# Shaping a nanobody against a bacterial 8-oxo-dGTP diphosphatase

Our starting design is a nanobody that rests against a bacterial 8-oxo-dGTP diphosphatase using both its CDR loops and its framework.

Target: MQEKENGKTPKYTEVVAALIVKDGRYLICRRPYGKARGGLWEFVGGKVEKGETKQQALKRECMEELAAQIDVGEEFCSVTHVYPDLTVHLTVFYATLLQQPHMLEHMDMKWILRSQTDDFVFCPADKVILEKIKEEKW

Starting nanobody: QVQLQESGGGLVQPGGSLRLSCAASGFTVRDYLMSWVRQAPGEGREWVSSIKANGDSTYYADSVKGRFTIARDNVKNTLYLLMDSLKSDDTAVYYCARRDSDIKETSWGQGTQVTVSS

Predicted complex (target, then binder):
């Protein structure tokens, strides 16, 4: 039986995302219409599953969403959101595609310049990431 | 309840052929992105092939393109992987995977072993 939740450590979810940069552009993907947050733009990624490192999770997510292997680079940034009974820790890694990506689950995919960031409507959770991207020099 | 059961693996000589099957229950195969993923001993999982939900677009890893064919039988609710010109590098456990792209969850079968050896 699960213990009472009085005085418990808040629940914690690790999430990873890929900042894939090529020739001064970065990759964004659009969620399909009719789904949660449909039509909004996002980065490839998802929850870290039991038994995975963050890098393993990101490789798996890129296979599942893009049909593409990646090299996982250095951490770009991380953001922690603390809610009353949940903490979400998002870690964004630089990544390099090792093969051409395919849209397995997204409805659109674009390589955009940092200067084009505001031309697209992103999922709200990505706001901090987008601001940091605008400050980069690649 | 979602269930995926792979079969059709075995021992085969280089240059040989196999057909893997993934019998699905608890969902309609046509409605989901379906994939084959393999794992060699001591290696990470390697994506092999996918077929898109509600369409017939198929995708293949470069390492298997031209040799493997993914197919779906909507009457039998079964996913297939037809493997020709097998090489020793194809030795792996092959998993059938269903992707629910809305919630970004994947369901896996138990796997079927393919061994290519002379």
């Amino acid at each position: 039986m699960q213990e009472k939740e009085n005085g418990k450590t808040p629940k914690y979810t690790e999430v990873v995302a890929a900042l894939i940069v090529k020739d001064g552009r970065y990759l964004i993907c659009r969620r399909p219409y009719g789904k949660a947050r449909g039509g909004l733009w996002e980065f490839v990624g998802g929850k870290v599953e039991k038994g995975e490192t963050k890098q393993q999770a990101l490789k798996r997510e890129c296979m599942e969403e893009l049909a593409a292997q990646i090299d996982v680079g250095e951490e770009f940034c991380s953001v922690t959101h603390v809610y009353p009974d949940l903490t979400v820790h998002l870690t964004v890694f630089y990544a390099t595609l090792l093969q051409q990506p395919h849209m397995l689950e997204h409805m659109d995919m674009k390589w955009i310049l940092r200067s084009q960031t505001d031309d697209f409507v992103f999922c709200p959770a990505d706001k901090v990431i987008l601001e940091k991207i605008k400050e980069e020099k690649w | 309840q979602v269930q995926l059961q792979e079969s059709g693996g075995g021992l085969v000589q280089p240059g040989g052929s196999l057909r893997l099957s993934c019998a699905a229950s608890g969902f309609t195969v046509r409605d989901y992105l379906m994939s084959w993923v393999r794992q060699a001993p001591g290696e990470g999982r390697e994506w092999v092939s996918s077929i898109k939900a509600n369409g017939d677009s198929t995708y293949y890893a470069d390492s298997v393109k031209g040799r493997f064919t993914i197919a779906r039988d909507n009457v039998k609710n079964t996913l297939y992987l037809l493997m020709d010109s097998l090489k020793s590098d194809d030795t792996a456990v092959y998993y059938c995977a269903r992707r629910d792209s809305d919630i970004k969850e994947t369901s896996w079968g138990q796997g079927t072993q393919v061994t290519v050896s002379s």

Numbering runs sequentially along each chain, with no antibody scheme. The binder's L33, K52 and Y59 gather around target L104, on a loop. Framework W47 lies against target M63 and A67, while CDR3 reaches an acidic helix carrying target E61, E64 and E65. The structures and binding effects, however believable, are computed rather than measured.

## 1. K104->T

This CDR3 swap ranks worse than the start. The lysine forms salt bridges with target E42 and E65 and hydrogen-bonds to the backbone of G45. With threonine, short and neutral, no reliable pose emerges, possibly because those acids lose their partner.

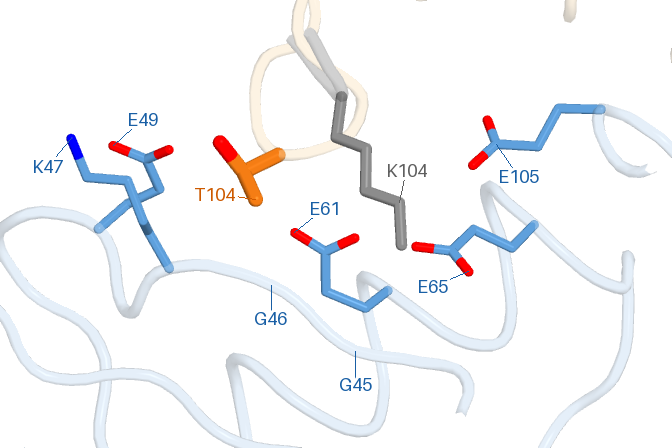
K104->T overlaid on the earlier pose near target G45 and E65, with the old side chain gray, the new one orange and target residues blue. Throughout, dashed lines are the polar contacts of just the one model drawn; only those that persist from model to model count as bonds in the text.

## 2. Y59->F

Predicted binding is essentially unchanged, and we keep tyrosine. Either ring at this CDR2 position rests on target H102 and L104, suggesting that the hydroxyl adds little.

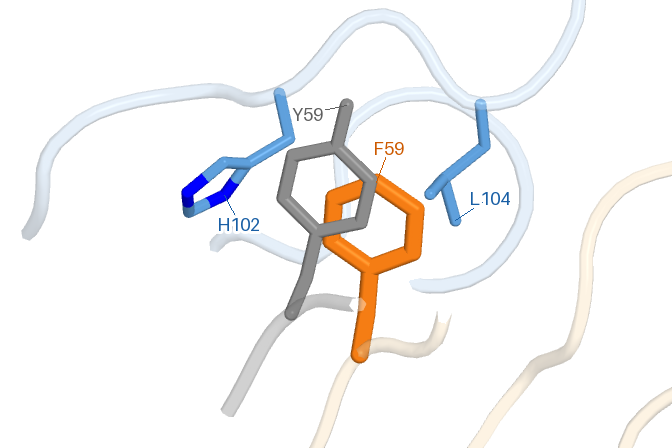
Y59->F beside target H102 and L104.

## 3. R99->N

The variant ranks far lower than the start. This CDR3 arginine pairs with target E61, E64, E65 and E105. Asparagine has no charge to offer that cluster, which may be why the binder's placement becomes uncertain.

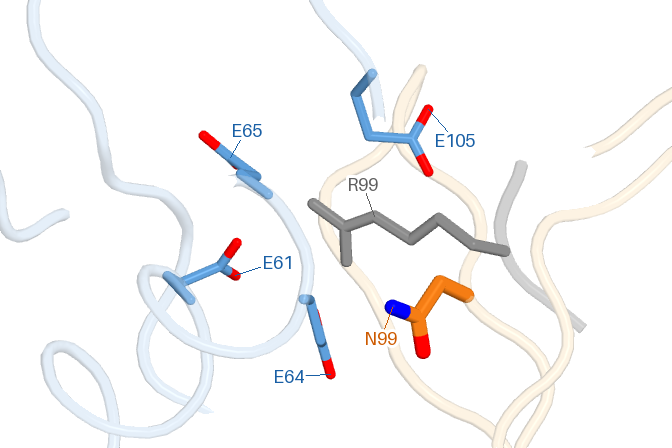
R99->N with target E61, E64, E65 and E105.

## 4. K104->N

By the score, this swap is inferior to the start. Asparagine can donate hydrogen bonds but cannot replace lysine's salt bridges to target E42 and E65. No dependable pose results, so polarity alone seems insufficient.

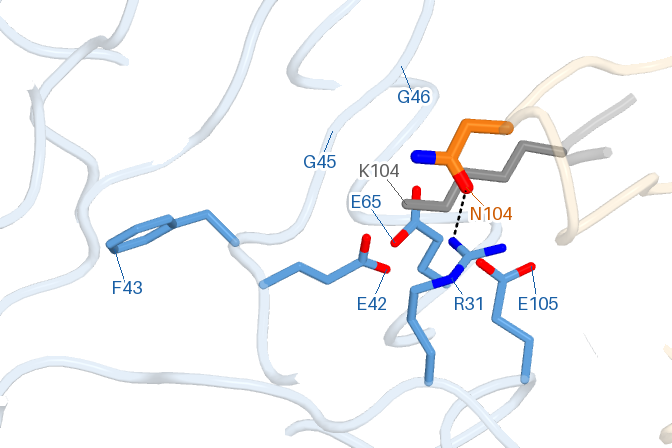
K104->N near target E42, G45 and E65.

## 5. T106->Y

Predicted binding is greatly improved, making this the best design so far. Like threonine, the CDR3 tyrosine hydrogen-bonds to target E64, but it also lies against that residue.

The surroundings shift too. Binder R45 gains salt bridges to target E49 and E64, and binder W47 now touches E64. Binder R99 gives up target E61 and E64 but escapes the like charge of R60. The benefit may reflect both the ring's packing and this rearrangement.

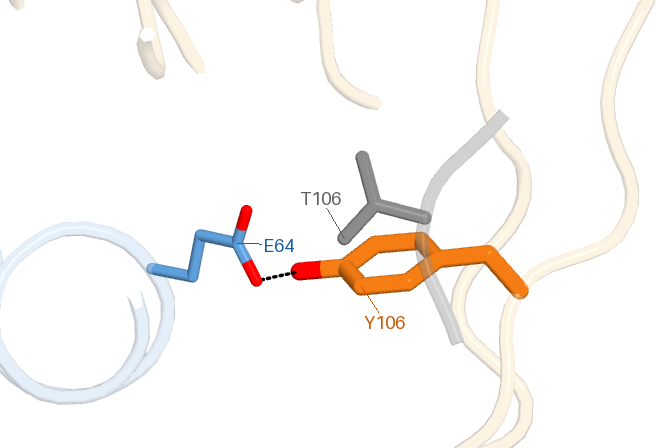
T106->Y beside target E64.

## 6. S101->Y

This variant ranks far worse than the best design so far. The CDR3 serine touches and hydrogen-bonds to target E105. Tyrosine spreads across target R31, P32, E105 and H106, bonding instead to E42 and H106, while binder D102 loses its backbone bond to target R31. The richer contacts do not explain the drop, though the bulk may strain the loop.

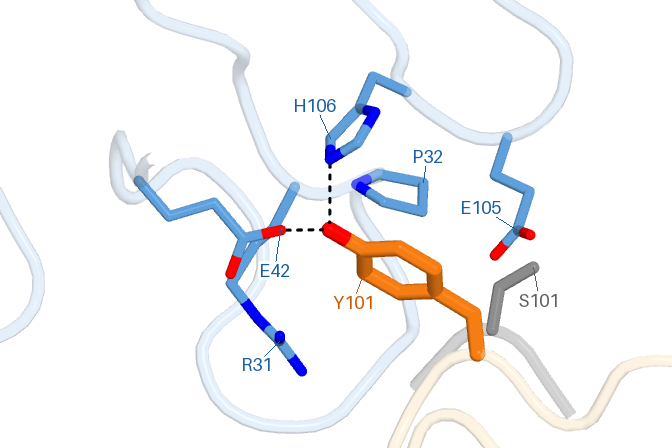
S101->Y among target R31, P32, E42, E105 and H106.

## 7. I103->V

The swap is predicted to be tolerated, with no real gain, so isoleucine stays. It only grazes target R31, and valine makes no lasting contact. This CDR3 side chain appears peripheral.

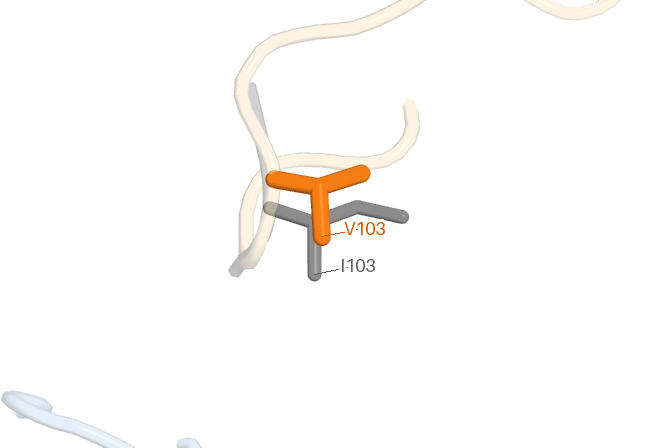
I103->V, with no target residue near enough to draw.

## 8. K104->M

Predicted binding is sharply reduced. Methionine approaches lysine's length but lacks the charged tip that engages target E42, E65 and the G45 backbone. The complex cannot be placed reliably, suggesting that reach without charge is not enough.

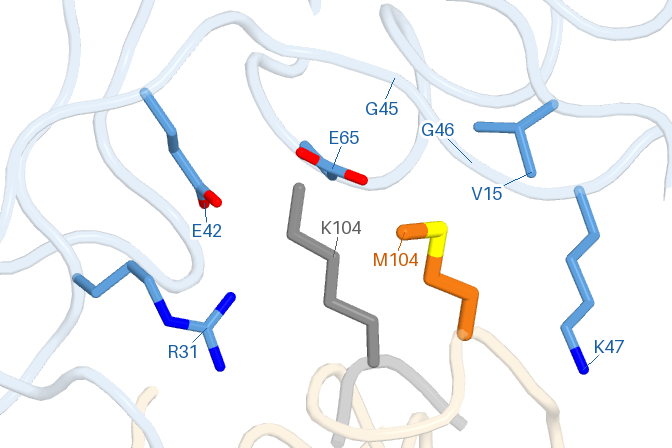
K104->M near target E42, G45 and E65.

## 9. L33->P

Proline in CDR1 ranks lower than the best design so far. Leucine nestles against target L104, whereas proline hardly reaches it, and binder S101 loses its hydrogen bond to target E105. Poorer hydrophobic packing is a likely cause, perhaps with a stiffened backbone.

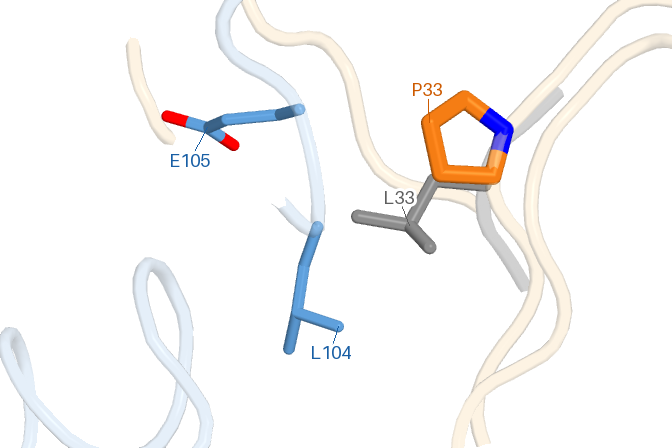
L33->P beside target L104 and E105.

## 10. D102->T

This CDR3 swap is predicted to be damaging. The backbone hydrogen bond to target R31 survives, but aspartate's bond to the backbone of target K35 disappears. A carboxylate probably suits this basic loop better.

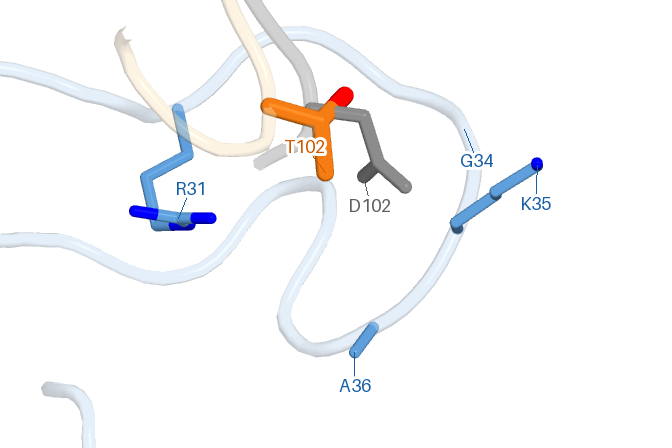
D102->T with target R31, K35 and A36.

## 11. R99->Y

The variant is far inferior by the score. In the best design so far, arginine forms salt bridges with target E65 and E105. Tyrosine yields no trustworthy pose, so bulk apparently cannot stand in for positive charge.

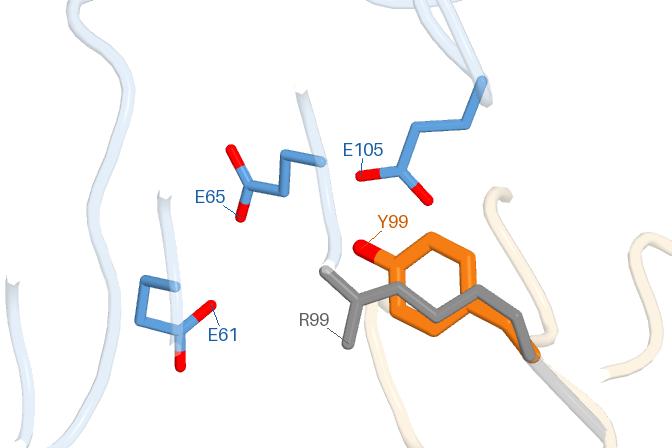
R99->Y overlaid on the earlier pose, near target E61, E65 and E105.

## 12. D102->W

Tryptophan ranks worse than aspartate. It keeps the backbone bond to target R31 and leans on K35 and R37, yet, like threonine, loses the bond to the K35 backbone. Added packing does not seem to repay that loss.

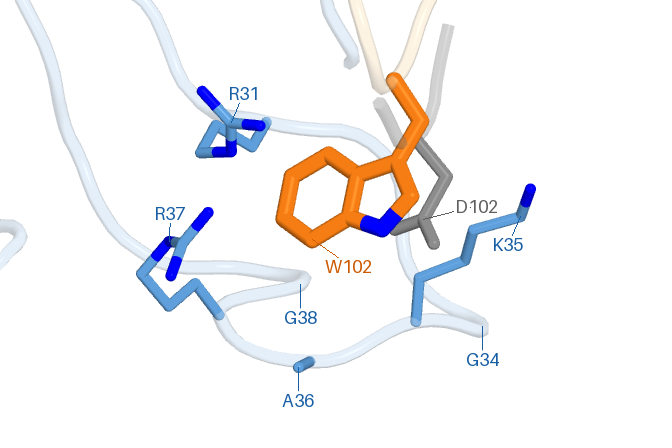
D102->W near target R31, K35 and R37.

## 13. R99->N

Repeated with binder Y106 in place, this swap again ranks far lower. Arginine's pairing with target E65 and E105 gives way to an uncertain pose. Even with fewer acidic partners than at the start, its charge appears important.

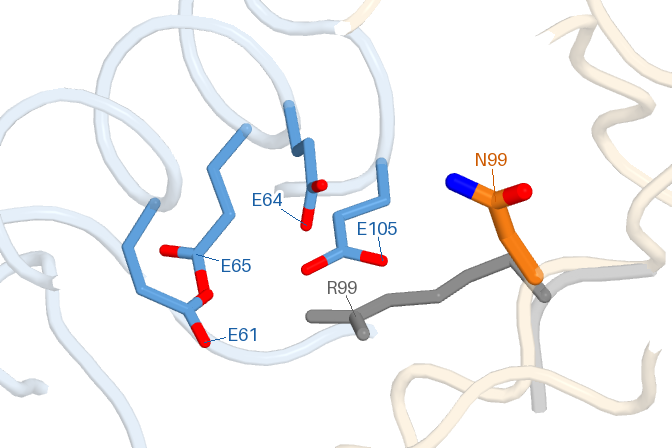
R99->N overlaid on the earlier pose, near target E61, E64, E65 and E105.

## 14. K52->R

This CDR2 swap ranks higher and joins Y106 in the best design so far. Lysine hydrogen-bonds to the backbone of target M103; arginine extends this to the backbones of L104 and H106. Its broad guanidinium group plausibly suits a loop presenting carbonyl oxygens.

Meanwhile, binder S101 gains a backbone bond to target R31 and shifts its packing from target E105 to P32.

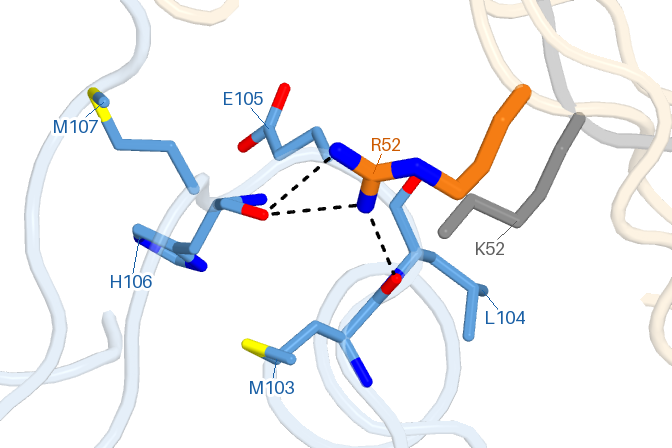
K52->R alongside target M103, L104 and H106.

## 15. K104->R

Predicted binding is greatly reduced against the new best design. Arginine keeps the charge that lysine offers target E42 and E65, yet no convincing pose emerges. Its wider tip may fit poorly beside target G45 and the positive R31, so shape seems to matter as well as charge.

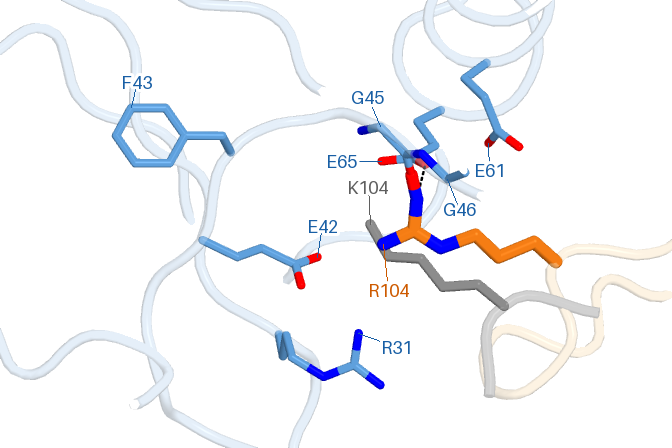
K104->R among target R31, E42, G45 and E65.

## 16. S101->D

Aspartate is inferior to serine by the score. It gains a salt bridge to target K35, and binder D102 gains others to target R31 and R37. But serine's hydrogen bond to target E105 becomes an encounter between negative charges, and binder D102 and D62 lose bonds to target K35 and Q99, respectively. As with tyrosine, losing the E105 bond may contribute.

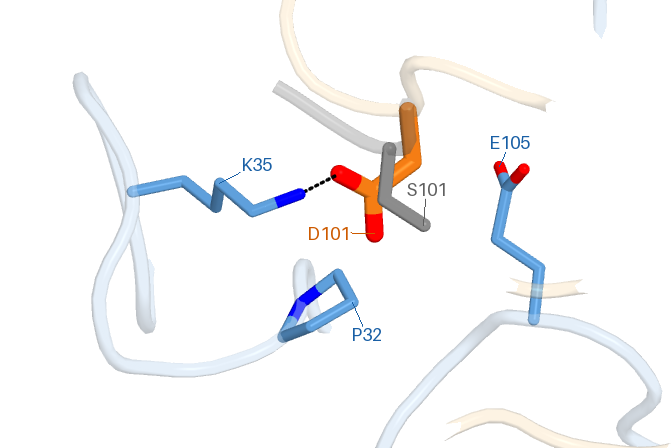
S101->D with target P32, K35 and E105.

## 17. Y59->V

This swap is predicted to be severely damaging. Tyrosine covers target H102 and L104, while valine leaves the binder without a credible placement. Since phenylalanine is tolerated, the aromatic ring is probably what counts.

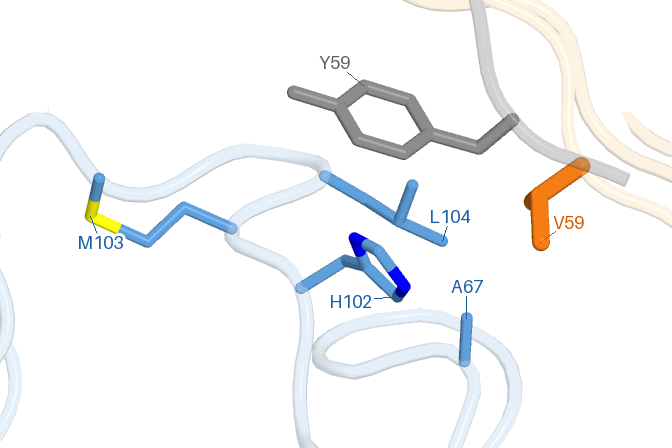
Y59->V near target H102 and L104.

## What this target wants

The best design overall carries T106->Y and K52->R. It ranks far better than the start, and its interface is predicted with confidence.

Final nanobody: QVQLQESGGGLVQPGGSLRLSCAASGFTVRDYLMSWVRQAPGEGREWVSSIRANGDSTYYADSVKGRFTIARDNVKNTLYLLMDSLKSDDTAVYYCARRDSDIKEYSWGQGTQVTVSS

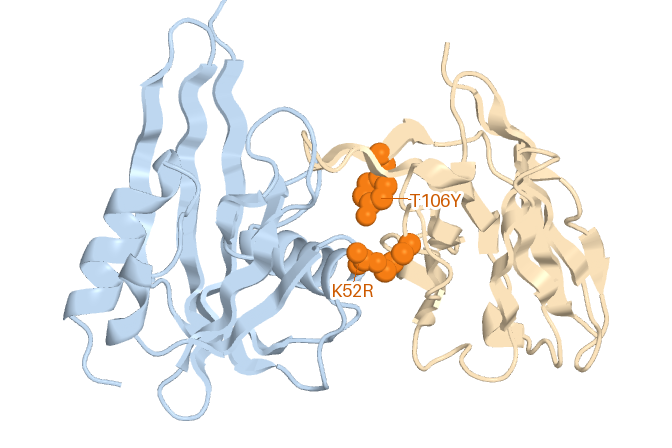
The final complex, with the target pale blue, the binder pale orange and the side chains changed by T106->Y and K52->R as orange spheres.

The predictions favor positive CDR3 side chains facing the target's acids: arginine at binder position 99 for target E65 and E105, and specifically lysine at 104 for target E42 and E65. At binder position 106 they favor tyrosine against target E64, with framework R45 and W47 engaging the same helix.

Around target L104, they favor leucine at binder position 33, an aromatic ring at 59, and arginine at 52 to bond with the loop's backbone. Near target R31 and K35, they prefer a small, neutral serine at binder position 101 and aspartate at 102.

They argue against neutralizing binder R99 or K104, widening K104 to arginine, removing the ring at 59, placing proline at 33, adding bulk or negative charge at 101, or trading aspartate's hydrogen bond at 102 for packing. Extra contacts alone do not ensure better predicted binding.